# Side-chain swaps in a minibinder against an alpha/beta hydrolase fold-3 protein

The target is an alpha/beta hydrolase fold-3 domain-containing protein from Pentapetalae, possibly a single domain of it.

Target sequence: MDPNGEKWLKEFGDFSRFYVAGRGNGANIAYNTRVMAMDVDLSPLSISGIVLNQPMFSGNRRTKSELKYACDELCPLPVWDLFWELALPKGANKDHKYCNPMKDPTIINKISKLGRCLVIGFSMDPMIDRQQEFVTMLINGGAKVEAHFDVGFHGIDLIDTKRASYIVYLLKNFVS

Starting minibinder: DEKLERKLDKLQVFLIEIPIPEENGDDILILVFSVDLDIAREVKENGDDIGELFFASAIRNARRYFSR

Computed backbone of the complex, before any changes:
């Protein structure tokens, strides 16, 4: 191991303005990346917070919102189920921690270390119930959560410029 | 590893810098992740773990930025 290979970490110090973010499936990745970063010593680099826009979480049991919005044109459940089949490790089901963070047996000791979390969702998203359960888990576990659930469908921010501006506004306030 | 580098090159991980207004030159850095079915399918076909690959890409992005 080359001690000079880590020289750039020593020279830059602690950058307390570093965030991970994503929308939908990307928000799922951002969350899991944040959790994985806790198991690796990245000093002096630290993640100041996470931004999760309409995070994709599911589970073995369907929620009321998943059943209610199963035929959503932008986010139909069969497409999400195919994504899980492709994304989950062999032999895993939808209660795997990549998909259902509420079923991660190690999460209870990690939530308080997540720091600041911005969670954005919309009321007619098939995943809204999962997202609300997730926010509740974060709050109960001691994370600093800012949650915004507004009227809309999954992906409304991709086609409605007012909603896109709203997301940008929330992000700017969160990181400032 | 060149093979790993090519796998990471296919992932959608973007670094966004947001200038802090007025009083300083420090930027806010945001790593943004994106994944679609095509990416998920390719990762699965290669026998890779999608979470591990995106995490490796995140680390690579951070290292490249701070090594300027």
């Amino acid at each position: 191991m080359d001690p000079n290979g880590e020289k750039w970490l020593k020279e830059f110090g602690d950058f307390s303005r570093f965030y991970v973010a994503g929308r939908g499936n990307g928000a799922n990745i951002a969350y899991n990346t944040r959790v994985m970063a806790m198991d690796v010593d990245l000093s002096p680099l630290s993640i100041s917070g996470i931004v999760l826009n309409q995070p994709m979480f599911s589970g073995n049991r369907r929620t009321k919102s998943e059943l209610k919005y199963a035929c959503d044109e932008l986010c139909p459940l069969p497409v999400w189920d195919l994504f899980w089949e492709l994304a989950l490790p062999k032999g895993a089901n939808k209660d795997h921690k990549y998909c259902n963070p509420m079923k991660d047996p190690t999460i209870i000791n990690k939530i308080s270390k997540l720091g600041r979390c911005l969670v954005i969702g919309f009321s007619m998203d098939p995943m809204i119930d999962r997202q609300q359960e997730f926010v509740t888990m974060l709050i109960n576990g001691g994370a600093k959560v800012e949650a915004h659930f507004d009227v809309g469908f999954h992906g409304i921010d991709l086609i409605d410029t007012k909603r896109a501006s709203y997301i940008v506004y929330l992000l700017k306030n969160f990181v400032s | 590893d060149e093979k790993l580098e090519r796998k990471l090159d296919k992932l959608q991980v973007f670094l966004i810098e947001i200038p802090i207004p007025e009083e300083n030159g420090d930027d806010i850095l945001i790593l943004v992740f994106s994944v679609d079915l095509d990416i998920a399918r390719e990762v699965k076909e290669n026998g890779d773990d999608i979470g591990e690959l995106f995490f490796a890409s995140a680390i690579r992005n951070a290292r490249r930025y701070f090594s300027r």

All structures and binding outcomes here are computed predictions, with no laboratory measurement behind them.

## Step 1: G51Y

The first swap put tyrosine in place of Gly51, in the binder's third helix, which only grazed the target's Met36 and Tyr98.

For the G51Y variant, predicted binding to the target improved, and it became the template, the design on which further swaps were made. Tyr51 packed against the target's Asn28, Ile29, Asn32, Ala87 and Tyr98 and hydrogen-bonded to Asn28. The ring probably filled space that glycine had left empty, outweighing some contacts lost along the binder's second helix.

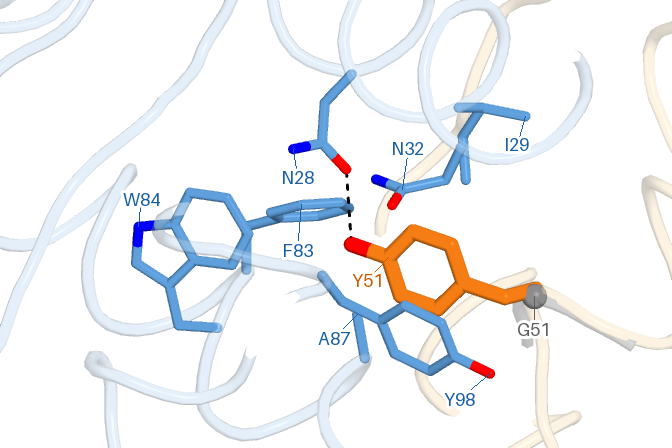
G51Y, with the old residue gray, the new one orange and target residues blue, including Asn28, Ile29, Asn32, Ala87 and Tyr98. These views use one predicted model apiece and draw its polar contacts as dashes; the description keeps to bonds found in a majority of the models.

## Step 2: I30V/L37F/A58F

Ile30, on the binder's second strand, lay against the target's Tyr19 and Leu171. Leu37, in its second helix, touched target Phe83, and Ala58, in its third, brushed target Thr33.

This binder was predicted to hold the target about as tightly as the template, which was kept. Phe37 added the target's Val79 and Leu82, and Phe58 reached a largely nonpolar patch around Phe18 and Val20, but the shorter Val30 lost Leu171. Gains and losses may have cancelled, or each may have mattered little.

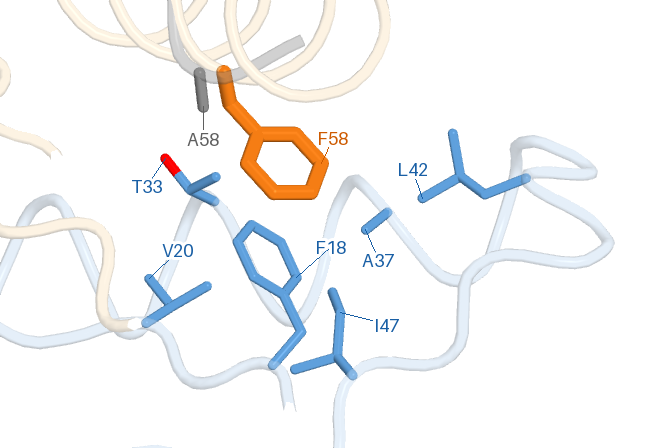
A58F among target residues Phe18, Val20, Thr33, Ala37, Leu42 and Ile47.

## Step 3: L37F

Binder Leu37, resting on the target's Phe83, was now changed alone.

Following L37F, the binder was expected to bind as tightly as the template, so the swap was not adopted. The ring spread across the target's Val79, Leu82, Phe83 and Leu86. This hydrophobic helix face had room for it, though the extra contact brought no evident benefit.

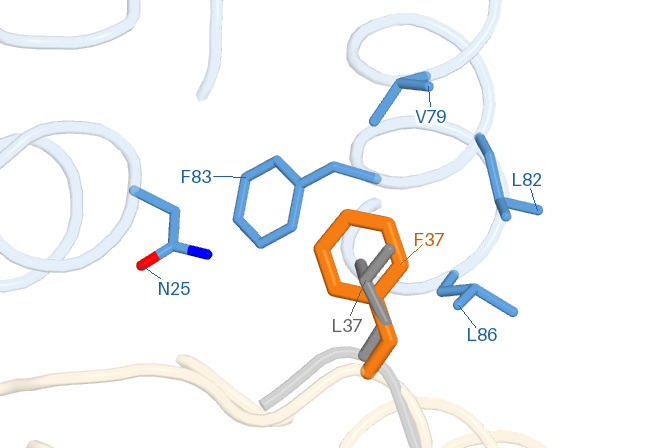
L37F beside target residues Val79, Leu82, Phe83 and Leu86.

## Step 4: A58F

Binder Ala58, with its faint contact to the target's Thr33, was also changed alone.

With A58F, modelled binding held steady and the template stayed. Phe58 met the target's Phe18, Val20, Thr33, Ala37, Leu42 and Ile47. Meanwhile, binder Phe33 lost target Gly26, and binder Val35 lost target Ile29 and a backbone hydrogen bond to Asn25. Fitting the ring may have eased these residues away, offsetting the gain.

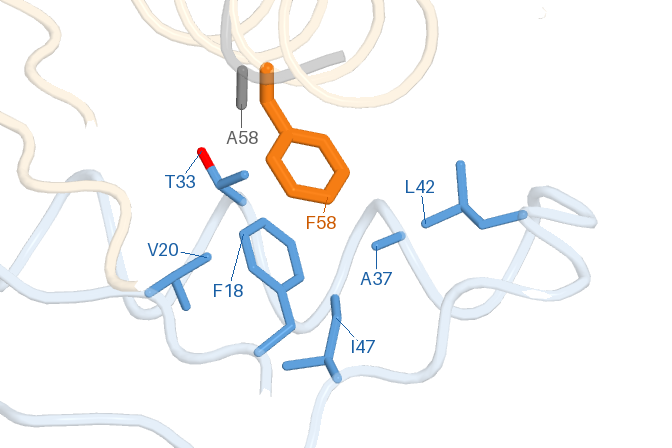
A58F alone, with target residues Phe18, Val20, Thr33, Ala37, Leu42 and Ile47.

## Step 5: F33L/S34L/Y51F

Binder Phe33, on the second strand, packed among the target's Val20, Gly26, Ile29, Ala30 and Thr33 and made a backbone hydrogen bond to Ala21. Binder Ser34, in the next loop, skimmed target Gly26, and Tyr51 hydrogen-bonded to target Asn28.

For this variant, computed binding was essentially unchanged, and the template remained. Both leucines made only glancing contact. Phe51 lost the hydrogen bond but still packed on the target's Ile29, Asn32, Ala87 and Tyr98, suggesting that the ring mattered more than the hydroxyl. The contacts did not explain why losing Phe33 cost so little.

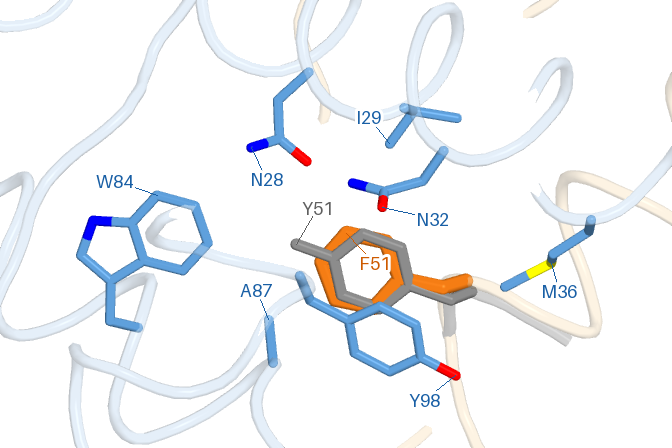
Y51F near target residues Asn28, Ile29, Asn32, Ala87 and Tyr98.

## Step 6: I30P

Binder Ile30 packed on the target's Tyr19 and Leu171. Its neighbors Leu29 and Leu31 formed backbone hydrogen bonds to the target's Arg17, Tyr19 and Ala21, pairing the two proteins strand to strand.

This binder was predicted to hold the target far more loosely than the template and was dropped. Its pose shifted: Pro30 only grazed the target's Ala21 and Gly22, and binder Ile28 left target Arg17 and Tyr19. Proline lacks a backbone NH and fits poorly within a sheet, so it probably distorted the pairing strand.

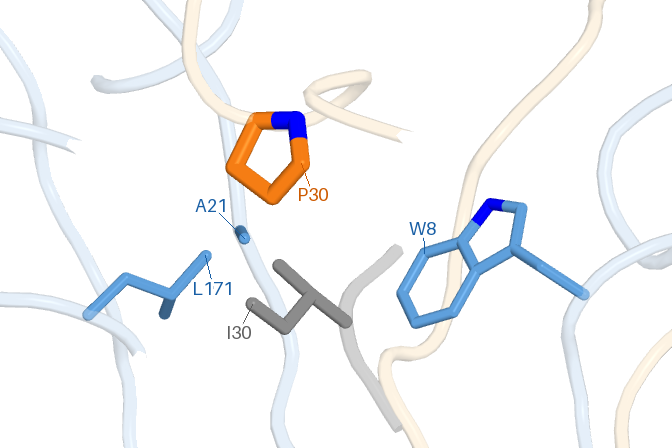
I30P, with the old binder laid onto the new pose, and target residues Trp8, Ala21 and Leu171.

## Step 7: L31V/V35W/F55I

Binder Leu31 packed on target Phe18. Val35, in the binder's loop, touched the target's Asn25, Ile29 and Phe83, while Phe55, in its third helix, covered the target's Thr33, Met36, Ala37 and Val40.

Following these swaps, the binder was expected to bind less tightly, and the template stood. Val31 and Trp35 kept their predecessors' partners, whereas Ile55 no longer reached target Val40. That lost packing, or tryptophan's bulk in the loop, could have been responsible, but no swap was isolated.

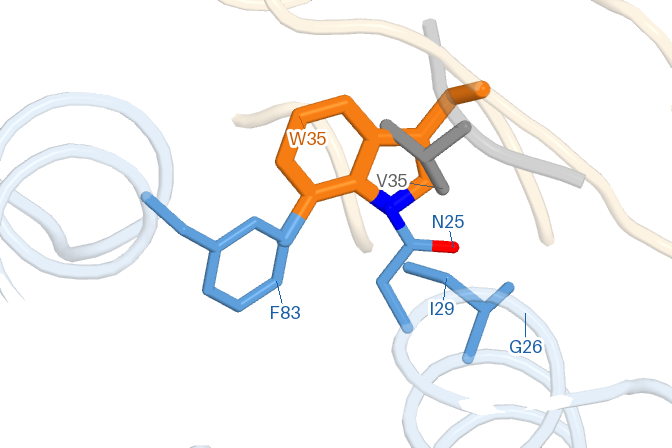
V35W next to target residues Asn25, Gly26, Ile29 and Phe83.

## Step 8: F33L/A40E/F66L

Binder Phe33 sat between the target's strand at Val20 and its helix around Ile29. Ala40, in the binder's second helix, touched target Leu86, and Phe66, near the binder's C-terminus, touched target Phe15 and Leu45.

With these swaps, predicted binding stayed level, and none was retained. This time Leu33 kept the backbone bond to target Ala21 and packed on Ile29, Ala30 and Thr33. Glu40 lay along the target's Phe83 and Leu86 and hydrogen-bonded to Asn25, while Leu66 traded target Phe15 for Pro44. Leucine apparently supplied enough nonpolar surface at both former phenylalanine sites.

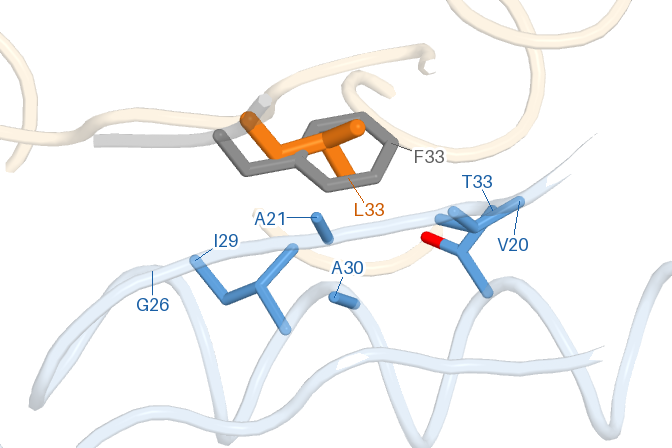
F33L among target residues Val20, Ala21, Gly26, Ile29, Ala30 and Thr33.

## Step 9: K44V/Y51L/F55E

Lys44, in the binder's second helix, hydrogen-bonded to the backbone of target Glu85 and packed on Leu86. The rings of binder Tyr51 and Phe55 covered the target helix from Asn28 to Ala37.

For this variant, predicted binding deteriorated sharply, and it was discarded. No reliable bound arrangement emerged, so new contacts could not be read. Valine cannot make lysine's hydrogen bond, leucine lacks tyrosine's broad face, and glutamate would bring charge to a mostly nonpolar patch. Any or all could have contributed.

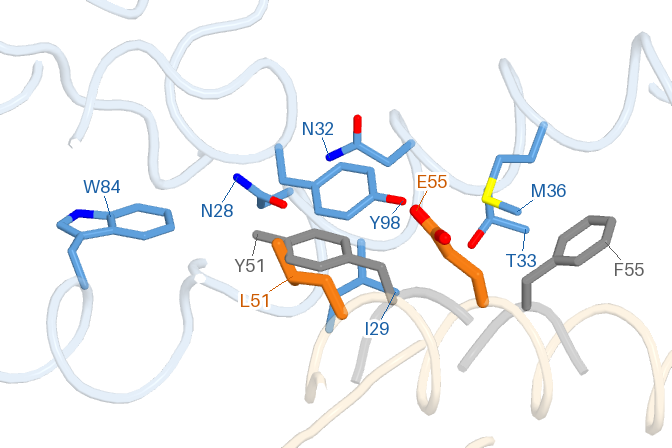
Y51L and F55E with target residues Asn28, Ile29, Asn32, Thr33, Met36 and Tyr98.

## Step 10: S34D/V35T/R41Q

In the binder's loop, Ser34 grazed target Gly26, and Val35 touched target Asn25, Ile29 and Phe83. Arg41, in its second helix, leaned on target Leu86.

This binder was modelled to bind much like the template, which stayed in place. Asp34 remained marginal, and Gln41 still touched target Leu86. Thr35 kept target Asn25 and Phe83 but lost Ile29 and the backbone bond to Asn25. Threonine's branched, valine-like shape probably made it an adequate substitute.

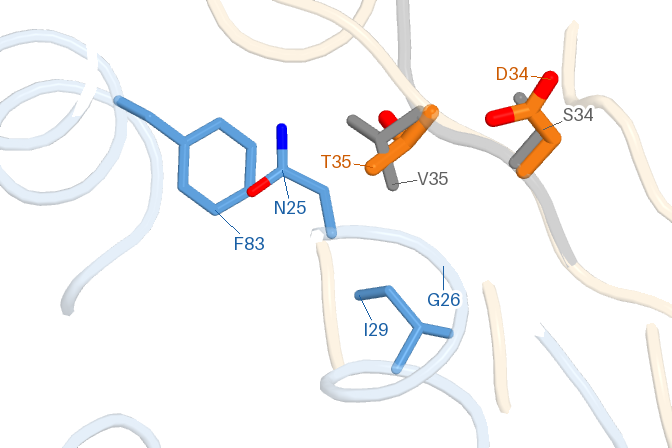
V35T and S34D near target residues Asn25, Gly26, Ile29 and Phe83.

## Step 11: I30K/V35A/K44S

These swaps replaced binder Ile30, against target Tyr19 and Leu171; Val35, against target Asn25, Ile29 and Phe83; and Lys44, bonded to the backbone of target Glu85.

Following them, the binder was expected to bind far less tightly, and the template was kept. The complex could not be modelled with confidence. Lysine may have been unwelcome on the hydrophobic surface facing position 30, while alanine and serine were perhaps too short to maintain the old contacts. Their effects could not be separated.

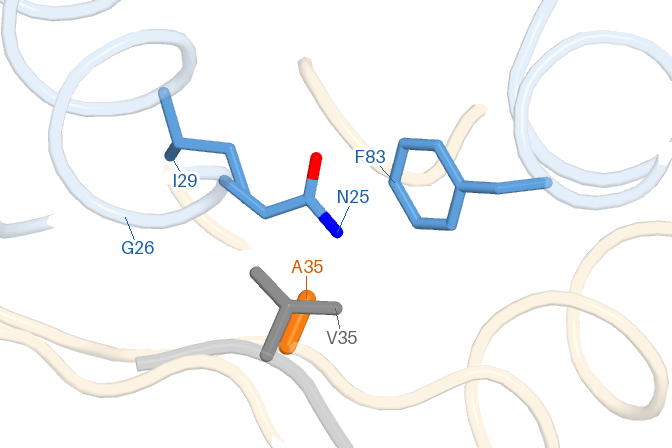
V35A beside target residues Asn25, Gly26, Ile29 and Phe83.

## Step 12: V35P

Binder Val35, whose backbone hydrogen-bonded to target Asn25 and whose side chain reached Ile29 and Phe83, was changed alone.

With V35P, computed binding weakened, and the swap was set aside. Pro35 touched the target's Asn25, Gly26 and Ile29 but lost Phe83 and the hydrogen bond. That bond had also vanished in step 10 without a penalty, so proline's different shape or rigid backbone was the likelier cause.

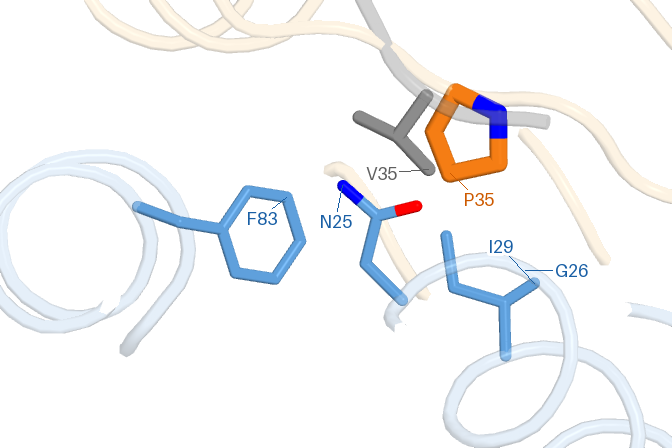
V35P with target residues Asn25, Gly26, Ile29 and Phe83.

## Step 13: D26M/L31F/V35S

On the binder's second strand, Asp26 lightly touched target Asp14, and Leu31 packed on target Phe18. Binder Val35 lay against target Asn25, Ile29 and Phe83.

For this variant, predicted binding declined, leaving the template in place. Met26 found target Phe15, and Phe31 preserved both the Phe18 contact and the strand pairing. Ser35 kept the backbone bond to target Asn25 but none of valine's packing, making it the most plausible, though unproven, cause.

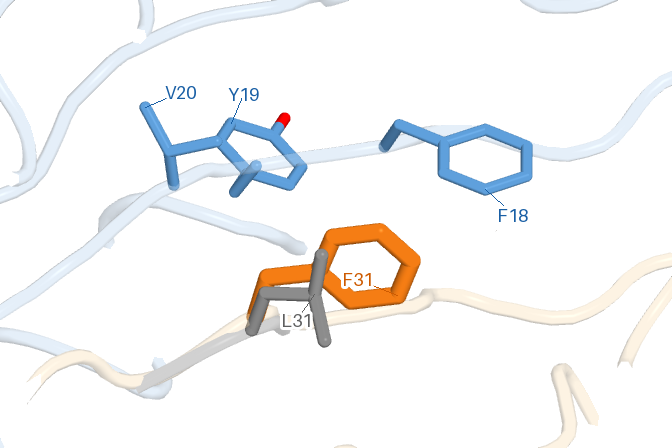
L31F facing target residues Phe18, Tyr19 and Val20.

## Step 14: L37V

Binder Leu37, in contact with the target's Phe83, was shortened to valine.

This binder was predicted to hold the target about as well as the template and did not replace it. Val37 touched target Leu82 instead. With valine, leucine and phenylalanine faring alike, the position appeared to accept hydrophobic side chains of quite different sizes.

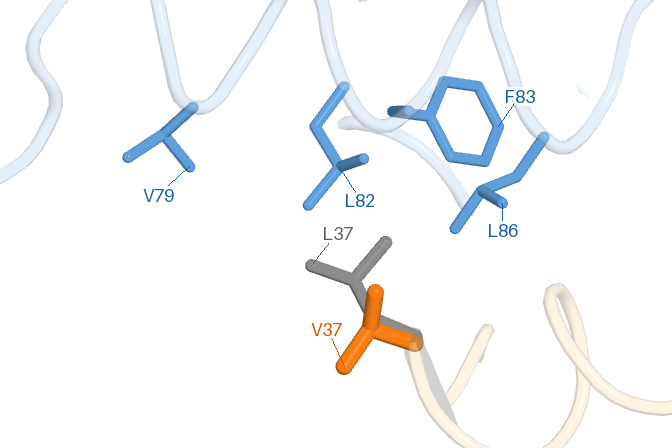
L37V near target residues Val79, Leu82, Phe83 and Leu86.

## Step 15: R41K

Binder Arg41, which rested on the target's Leu86, became lysine.

Following R41K, the binder was expected to bind as tightly as before, and the template was unchanged. Lys41 made the same contact, as glutamine had. The carbon stem of these side chains probably did the packing, leaving the tip and its charge unimportant.

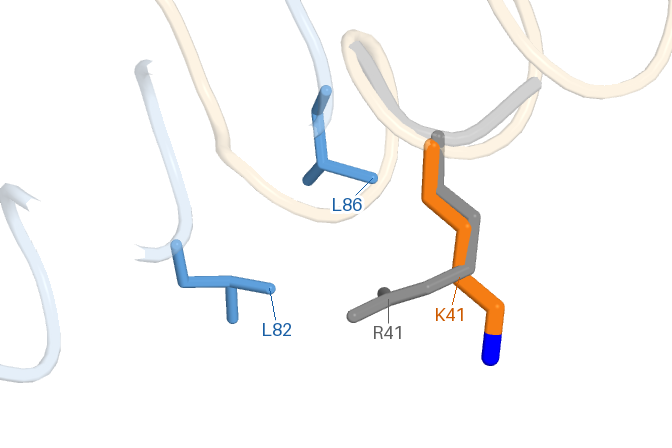
R41K beside target residues Leu82 and Leu86.

## Step 16: E22L/L37F/A40L

Glu22, on the binder's first strand, had no lasting contact with the target. In the binder's second helix, Leu37 touched target Phe83 and Ala40 touched target Leu86.

With these swaps, predicted binding improved, and the variant became the template. Phe37 covered the target's Val79, Leu82, Phe83 and Leu86, and Leu40 packed on Phe83, Leu86 and Ala87. Binder Lys44 also regained a hydrogen bond to the backbone of target Leu88. Since L37F alone had been neutral and Leu22 only brushed target Arg17, the gain plausibly came from Leu40, alone or with Phe37, though this was not tested separately.

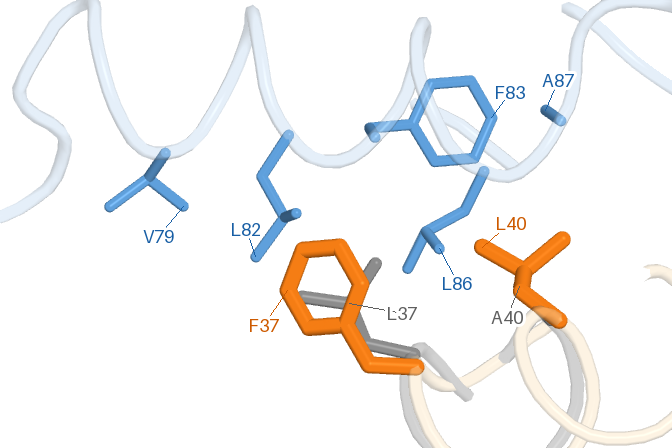
L37F and A40L against target residues Val79, Leu82, Phe83, Leu86 and Ala87.

## The resulting design

The best design carried E22L/L37F/A40L/G51Y. It had a confidently modelled interface and was predicted to bind far better than the starting minibinder.

Final sequence: DEKLERKLDKLQVFLIEIPIPLENGDDILILVFSVDFDILREVKENGDDIYELFFASAIRNARRYFSR

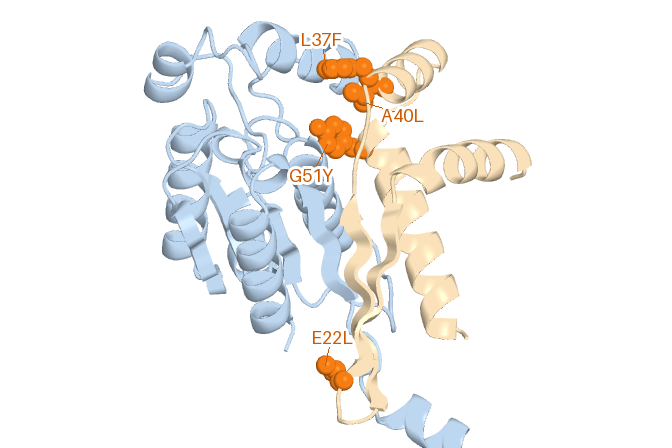
The whole final complex, with the target pale blue, the binder pale orange and side chains that differ from the start as orange spheres.

## What this target wants from a binder

The predictions favor an intact strand pairing, with binder Leu29, Leu31 and Phe33 hydrogen-bonded through their backbones to the target's Arg17, Tyr19 and Ala21. Binder position 30 suits a branched hydrophobic residue facing target Tyr19, and position 33 accepts phenylalanine or leucine. In the following loop, position 35 does best with valine or the similarly shaped threonine.

On the binder's third helix, they favor an aromatic ring at 51, against the target's Ile29, Ala87 and Tyr98, and keeping Phe55 over target Met36 and Val40. On its second helix, they favor Phe37 together with Leu40 on the hydrophobic face around target Phe83 and Leu86, with Lys44 reaching the nearby backbone. Binder positions 34 and 41 appear permissive, and a large ring at 58 adds contact without predicted gain.

The clearest thing to avoid is proline at binder position 30 or 35. Charge at 30 or 55, a shortened side chain at 44, and very small or very bulky residues at 35 also look risky, although these appeared only alongside other swaps.